User: One arginine on a strand of my target, a DUF1801 domain-containing protein, meets a minibinder through charge, packing and backbone hydrogen bonds all at once.

The target is: MDFIERLDEPQRTEIRRVHDLITTVAPDLEVEAGEKIIGYGPYHYRYASGREGDAHLIGLAPRKGSISLYVSCTKDGAYLAESYVDRLPKASIGKSCVRFKRTSDLDLAILRELIAEAARLGPPYVATP

The starting binder is: PPSDPAERYGVRIARRLLRDARLPASVRRRVRAYLAGEPPGISLEELQIEHDDYMEERGLPPQ

Backbone model:
Amino acid sequence: MDFIERLDEPQRTEIRRVHDLITTVAPDLEVEAGEKIIGYGPYHYRYASGREGDAHLIGLAPRKGSISLYVSCTKDGAYLAESYVDRLPKASIGKSCVRFKRTSDLDLAILRELIAEAARLGPPYVATP
Amino acid sequence: PPSDPAERYGVRIARRLLRDARLPASVRRRVRAYLAGEPPGISLEELQIEHDDYMEERGLPPQ
Repeated sequence: MDFIERLDEPQRTEIRRVHDLITTVAPDLEVEAGEKIIGYGPYHYRYASGREGDAHLIGLAPRKGSISLYVSCTKDGAYLAESYVDRLPKASIGKSCVRFKRTSDLDLAILRELIAEAARLGPPYVATP
Repeated sequence: PPSDPAERYGVRIARRLLRDARLPASVRRRVRAYLAGEPPGISLEELQIEHDDYMEERGLPPQ
């Protein structure tokens, strides 16, 4: 994928590793590369207020000196990612974002679990037909 | 303000971004469309990235 191949090392290797994990764990999510982010599982949301728009279930972004994984899923009124704070202690987690400097800082089995749970829960705020 | 916590957070960070005079015009238009609830606006994850950039430039924690 051109998005990954255009990255400088060490981020190219690190982003490819996380990308491969996402596509292995959640193979049914459509992959859409944007300018700054790889999106996985595009969906249309609609809040009860009527505000609507587009999102991806998962987003993967290289950042200056770090990697951000965005997980749109909510569970019981909170972001799913925030429930992983104690199990990913070297990541900075807030709202939808899991931020880390390198993949060796994470237990990738726990990251896999987060991705799998997001895929199981599916996109939030999807309108009922 | 929206009652839904995720929506409330998105609206809050979108309004914060619009106060940034340096926000690129194309991004500004998409953030305004998001606030108006009018597709196509900025996607939720792209809104997060723009807000993360905003906070990082100011030495603030991402929240």

How do they fit together?

Expert: Every structure and outcome here is computed, and none is measured. That arginine, target R51, meets binder E7 on helix 1 and binder Y34 and L35 on helix 2. Helix 3 lies across the target's strands, surrounding its own Q48 and I49 with acidic residues that face target K36, R63 and R99. Each design modifies the incumbent, the best binder so far. Residues belong to the binder unless I assign them to the target.

User: What comes of A to I at position 6, Q to M at 48 and P to Y at 62?

Expert: Predicted affinity decreases sharply. I6 reaches target T74 and Y79, and Y62 keeps the loop against target R99. M48 still lies on target Y70 but lacks the amide that hydrogen bonded to target S96, while L44 leaves target Y45 and A55. Helix 3 may sit less well.

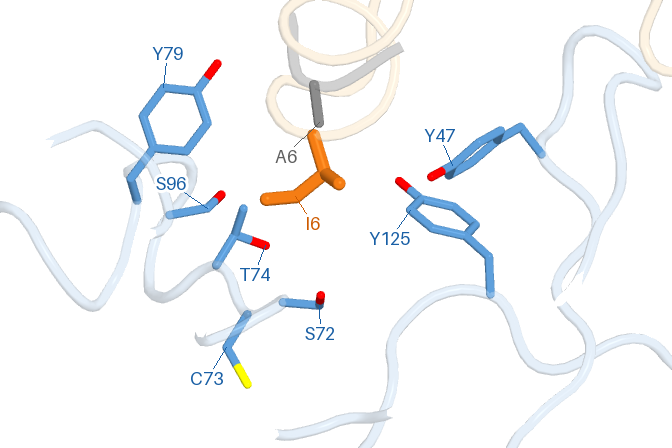
A to I at position 6, old side chain gray and new orange, with target residues including T74 and Y79 in blue. Only one of the repeated predictions is pictured each time, with dashes for its possible hydrogen bonds; a bond that most other predictions lack is treated as absent in the text.

User: And Y to L at position 9, L to Y at 44 and E to I at 45?

Expert: The calculation disfavors this design. L9 still touches target K95. On helix 3, Y44 keeps the backbone bond to target D54 but loses target Y45. I45 rests against target H56 without glutamate's hydrogen bonds, suggesting that the histidine prefers a polar partner.

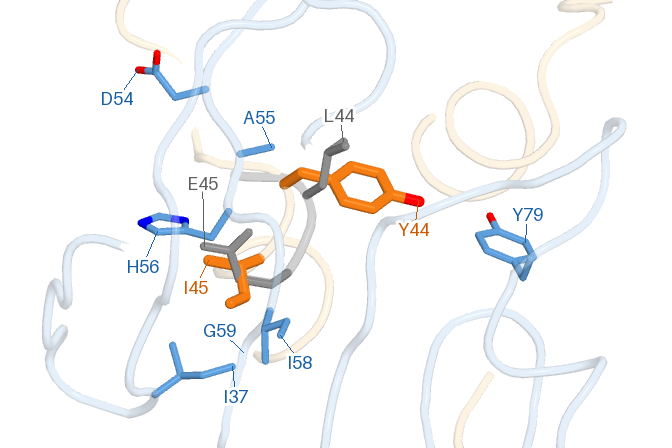
E to I at position 45 and L to Y at 44, beside target I37, D54, A55 and H56.

User: What about A to M at position 6, Y to I at 9 and E to D at 45?

Expert: Predicted affinity is about unchanged, so the incumbent stays. M6 reaches target S72, Y79 and P124, I9 adds target Y79, and the shorter D45 still hydrogen bonds to target H56. Losses elsewhere, including the salt bridge from E50 to target K36, may offset the new packing.

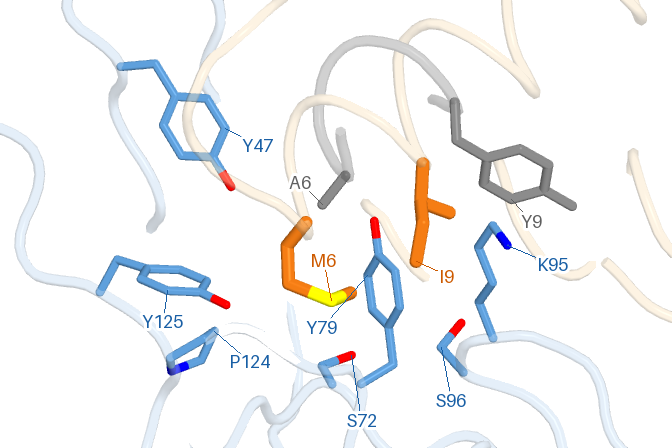
A to M at position 6 and Y to I at 9, near target S72, Y79, K95 and P124.

User: How does E to V at position 7 fare with Q to Y at 48 and D to E at 52?

Expert: Predicted affinity is much lower. V7 still touches target Y47 and R51, but cannot supply the salt bridge to that arginine or the hydrogen bond to target S49. Y48 loses the bond to target S96. The longer E52 pairs with target R63 as E56 lets go, which looks more like a trade than a gain.

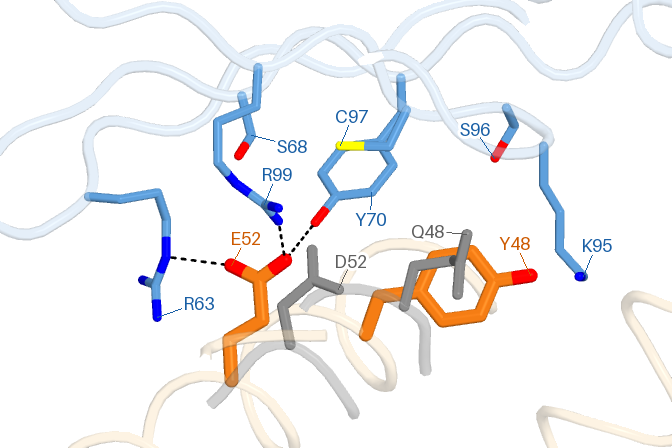
D to E at position 52 and Q to Y at 48, facing target R63, Y70, S96 and R99.

User: Take L to I at position 35, I to A at 49 and D to E at 53.

Expert: The calculation strongly disfavors them. I35 preserves the backbone bond to target R51. A49 gains one to target R63 but gives up packing against target K36, I37 and A61, probably because a methyl group cannot span that surface. E53 keeps the salt bridge to target K36 and drops the one to target R63.

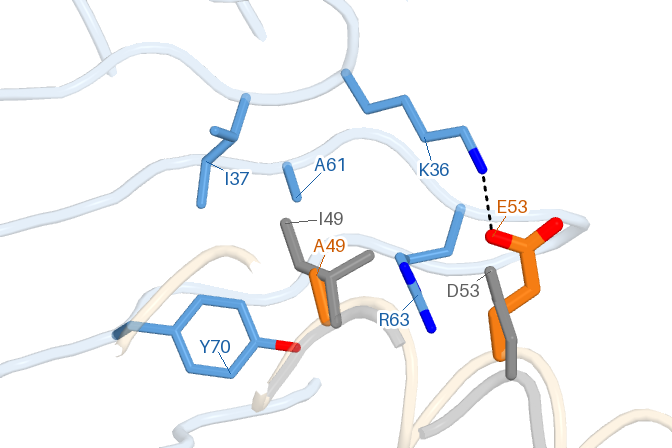
I to A at position 49 and D to E at 53, with target K36, I37, A61 and R63.

User: What of L to N at position 35, P to R at 39 and P to G at 62?

Expert: Predicted affinity decreases. N35 also retains the backbone bond to target R51. In the loops, R39 exchanges target E52 for packing on target H44 and a salt bridge to target D54, while G62 loses target R99. Removing the prolines may loosen these loops.

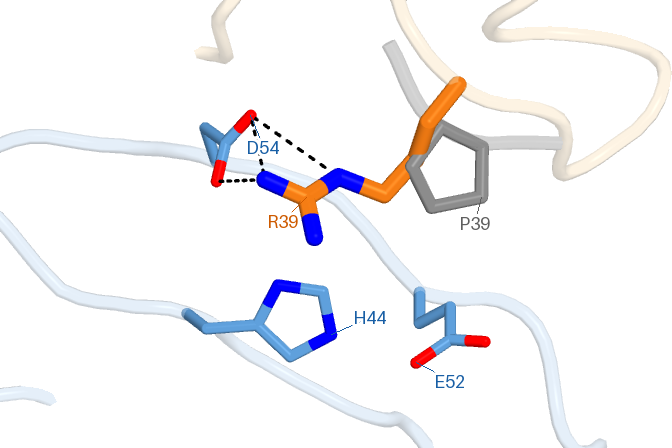
P to R at position 39, near target H44, E52 and D54.

User: And E to R at position 7 with A to L at 36?

Expert: Predicted affinity decreases greatly. The binder cannot be placed reliably, so its new contacts are unknown. A36 only grazed target R51, whereas E7 paired with it, making repulsion between arginines a plausible cause.

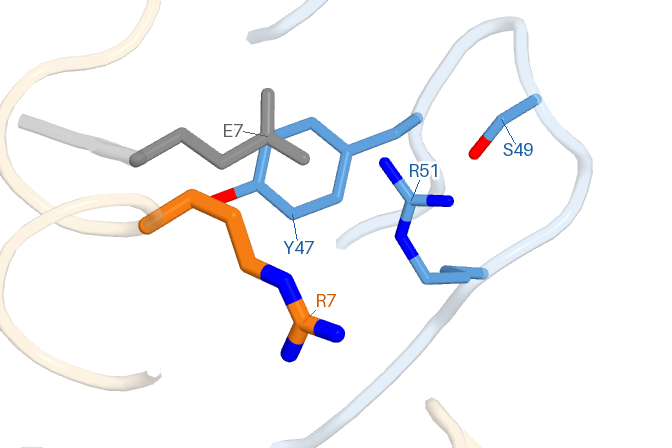
E to R at position 7, with target Y47, S49 and R51.

User: What about E to Q at position 7 and Y to W at 9?

Expert: This design is strongly disfavored by the calculation. W9 lies against target K95 as tyrosine did. Q7 keeps target Y47 but loses target S49 and R51. Since glutamine is nearly glutamate's shape, the negative charge seems important, although the accompanying substitution prevents a clean test.

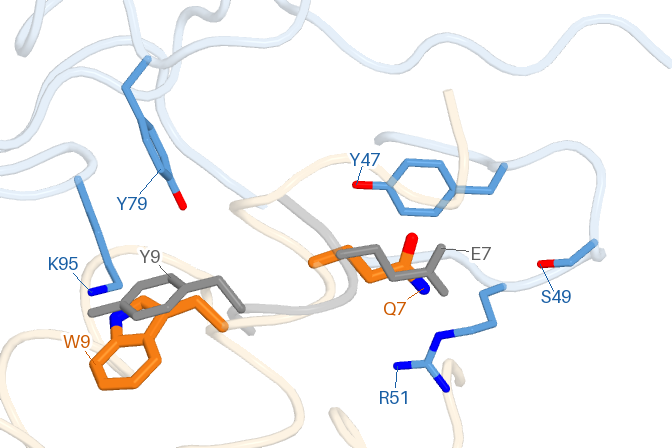
E to Q at position 7 and Y to W at 9, beside target Y47, S49, R51 and K95.

User: How about Y to W at position 34, E to S at 45 and D to A at 52?

Expert: Predicted affinity increases, and all three substitutions enter the incumbent. W34 keeps its contacts with target R51 and adds a hydrogen bond to target Y45. The small S45 still bonds to target H56. A52 surrenders aspartate's bonds to target Y70 and R99, but E56 now pairs with that arginine. No substitution can be credited alone.

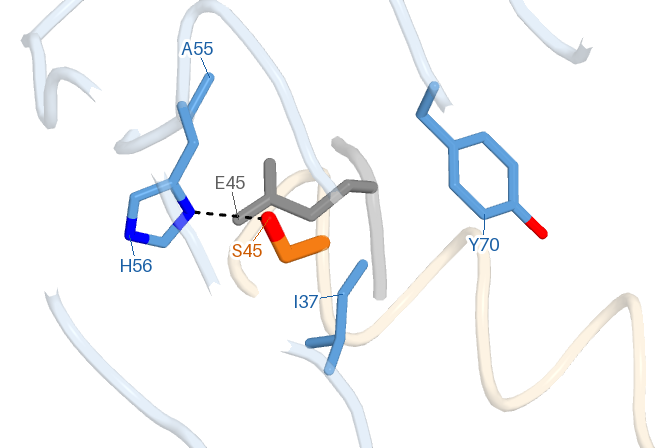
E to S at position 45, near target I37, A55 and H56.

User: From there, what do A to M at position 6 and D to A at 53 do?

Expert: They leave predicted affinity roughly level and are not kept. M6 spreads across target S72, T74, Y79 and P124, while A53 forfeits the salt bridges to target K36 and R63. Either the effects cancel or neither matters much.

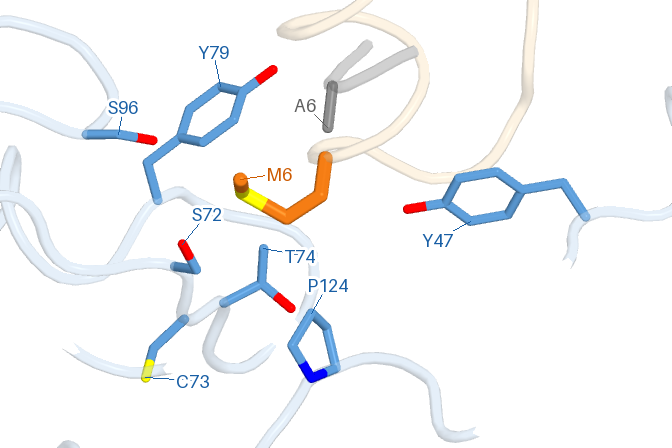
A to M at position 6, among target S72, T74, Y79 and P124.

User: And A to K at position 6 with E to R at 7?

Expert: Predicted affinity is far lower, and again no dependable arrangement emerges. A6 sat against target Y79 and Y125, and E7 bonded to target S49 and R51. Adjacent positive charges probably suit this aromatic and basic patch poorly.

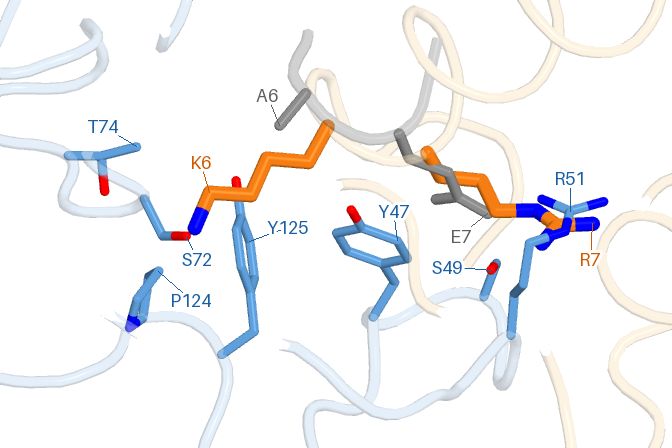
E to R at position 7 and A to K at 6, laid onto the incumbent's pose near target Y47, R51 and Y125.

User: What happens with I to H at position 49 and Q to W at 63?

Expert: Predicted affinity is lower. H49 hydrogen bonds to target R63 but loses target I37. At the tail, where glutamine made only glancing contact, W63 covers target S92 through K95 and C97. Packing at a mobile chain end may not repay a lost hydrophobic contact on helix 3.

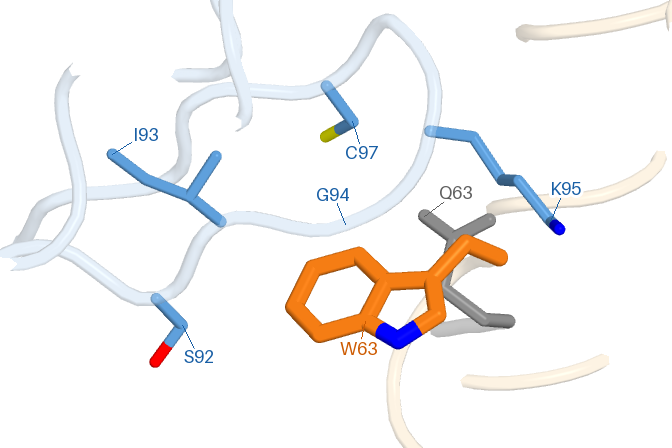
Q to W at position 63, against target S92, I93, G94, K95 and C97.

User: Consider W to Q at position 34 and L to S at 44.

Expert: The calculation has no clear preference, so the incumbent stands. Q34 gives up target R51 but keeps the hydrogen bond to target Y45 and adds one to the backbone of target E52. S44 retains leucine's contacts with target D54 and A55. Hydrogen bonding may matter more than bulk at these positions.

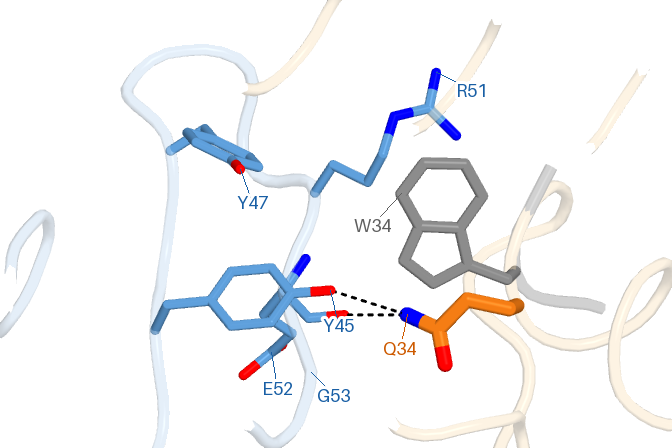
W to Q at position 34, near target Y45, R51 and E52.

User: What about A to V at position 6 and A to G at 52?

Expert: The calculation favors this design, which becomes the incumbent. V6 adds target Y47 to alanine's contacts with target Y79 and Y125, and its compact branch plausibly fits among those rings. G52, like alanine, scarcely meets the target, but Q48 and I49 gain backbone bonds to target Y70 and R63, respectively, as Q48 releases target S96. Helix 3 may settle closer, though either substitution could be responsible.

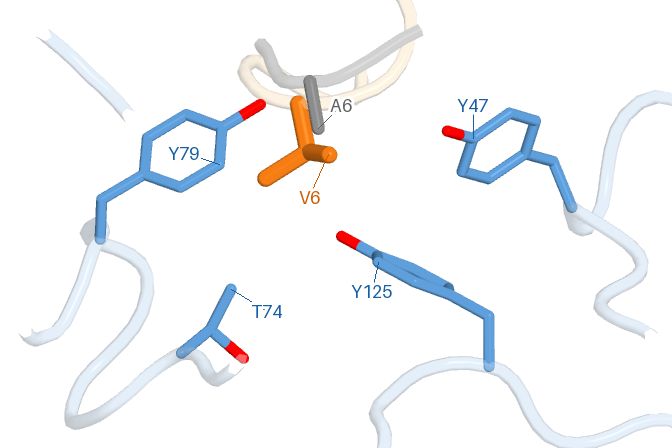
A to V at position 6, among target Y47, Y79 and Y125.

User: And Y to L at position 9 with L to E at 60?

Expert: A large decrease in predicted affinity follows. L9 still touches target Y79 and K95, and E60 keeps the loop's backbone bond to target R99, so their own contacts do not explain it. V6 loses target Y47 and Y79, suggesting an indirect effect on helix 1.

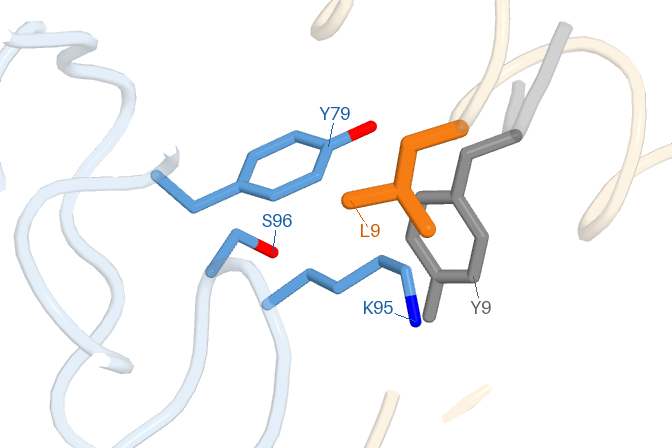
Y to L at position 9, beside target Y79 and K95.

User: How do D to V at position 4, Y to E at 9 and S to Y at 45 fare?

Expert: They are heavily disfavored by the calculation. V4 loses the loop's hydrogen bond and packing with target Y125, and E9 leaves target Y79. Y45 presses on target I37 and H56 without serine's hydrogen bond. Helices 1 and 3 probably both suffer.

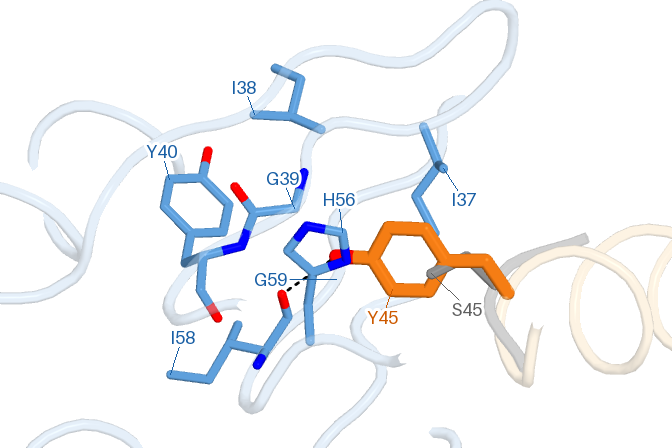
S to Y at position 45, near target I37, H56 and G59.

User: What of W to D at position 34 and Q to F at 48?

Expert: Predicted affinity decreases steeply. D34 forms a salt bridge with target R51 but loses target Y45, while F48 still lies on target Y70. The binder shifts, breaking the backbone bonds from L35 to target R51 and from L44 to target D54. The new charge pair apparently cannot compensate.

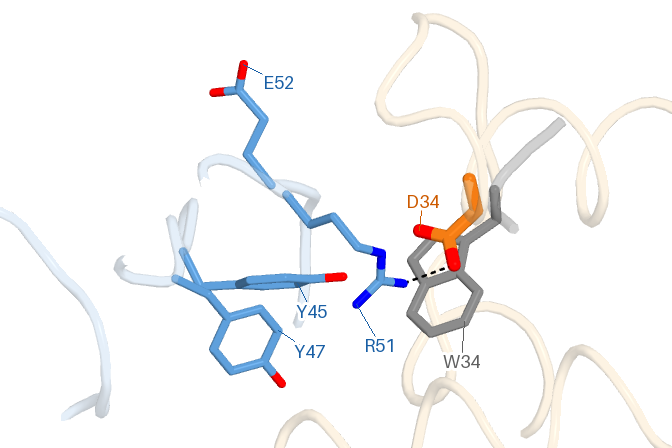
W to D at position 34, with target Y45, Y47 and R51.

User: And V to I at position 6 with W to Y at 34?

Expert: Predicted affinity is lower. I6 leaves target Y47 and Y125 for target S72, C73, T74 and P124, and D4 also loses target Y125. Y34 lacks tryptophan's bond to target Y45 and its packing on target R51. Either substitution could account for the decline.

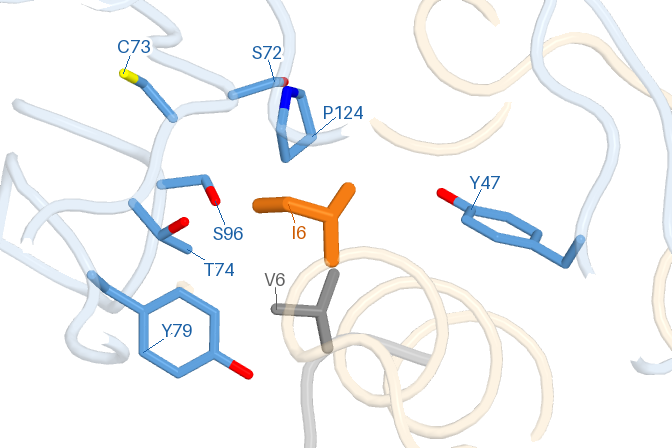
V to I at position 6, near target S72, T74, Y79 and P124.

User: What about V to Y at position 6, V to W at 11 and R to M at 12?

Expert: The calculation strongly disfavors the combination. Y6 hydrogen bonds to the backbone of target G77 and A78 but loses target Y47. W11, like valine, only brushes target R51. M12 removes a positive charge near target K95, which would ordinarily help, so the contacts offer no clear explanation.

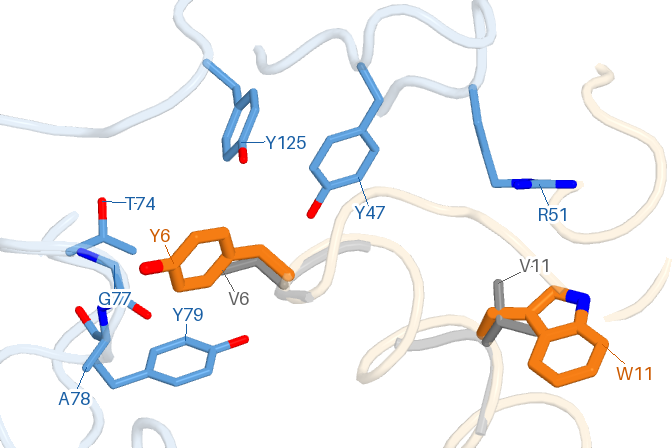
V to Y at position 6 and V to W at 11, with target R51, G77, A78 and Y79.

User: Which design comes out best overall?

Expert: The incumbent, carrying A to V at position 6, Y to W at 34, E to S at 45 and D to G at 52. Its predicted affinity is far higher than the starting binder's, and its interface is modelled with confidence.

Its sequence is: PPSDPVERYGVRIARRLLRDARLPASVRRRVRAWLAGEPPGISLSELQIEHGDYMEERGLPPQ

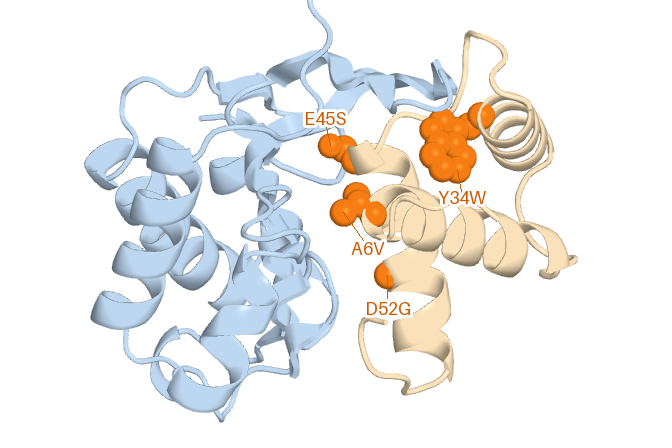
The whole final complex, target pale blue and binder pale orange, with side chains that differ from the start as orange spheres.

User: So what does this target want from a binder?

Expert: The substitutions come in groups, so each preference is an inference. On helix 1, the predictions favor glutamate at position 7, facing target S49 and R51; every design replacing it has much lower predicted affinity. They favor a compact valine at 6 among target Y47, Y79 and Y125, flanked by D4 and Y9. Larger residues at 6 find other contacts without evident benefit.

At 34, they favor a side chain that hydrogen bonds to target Y45, as tryptophan and glutamine do. Positions 35 and 44 contribute mainly backbone bonds, to target R51 and D54.

On helix 3, they favor a small polar residue at 45 for target H56, glutamine at 48 against target Y70, isoleucine at 49 against target K36 and I37, and little or no side chain at 52. D53 and E56 complement the basic patch of target K36, R63 and R99, though D53 may be dispensable. P62 holds the tail against the target's strands.

The predictions argue against positive charge at 7, large hydrophobic residues at 45 or 48, and extra peripheral contacts that come at the expense of central ones.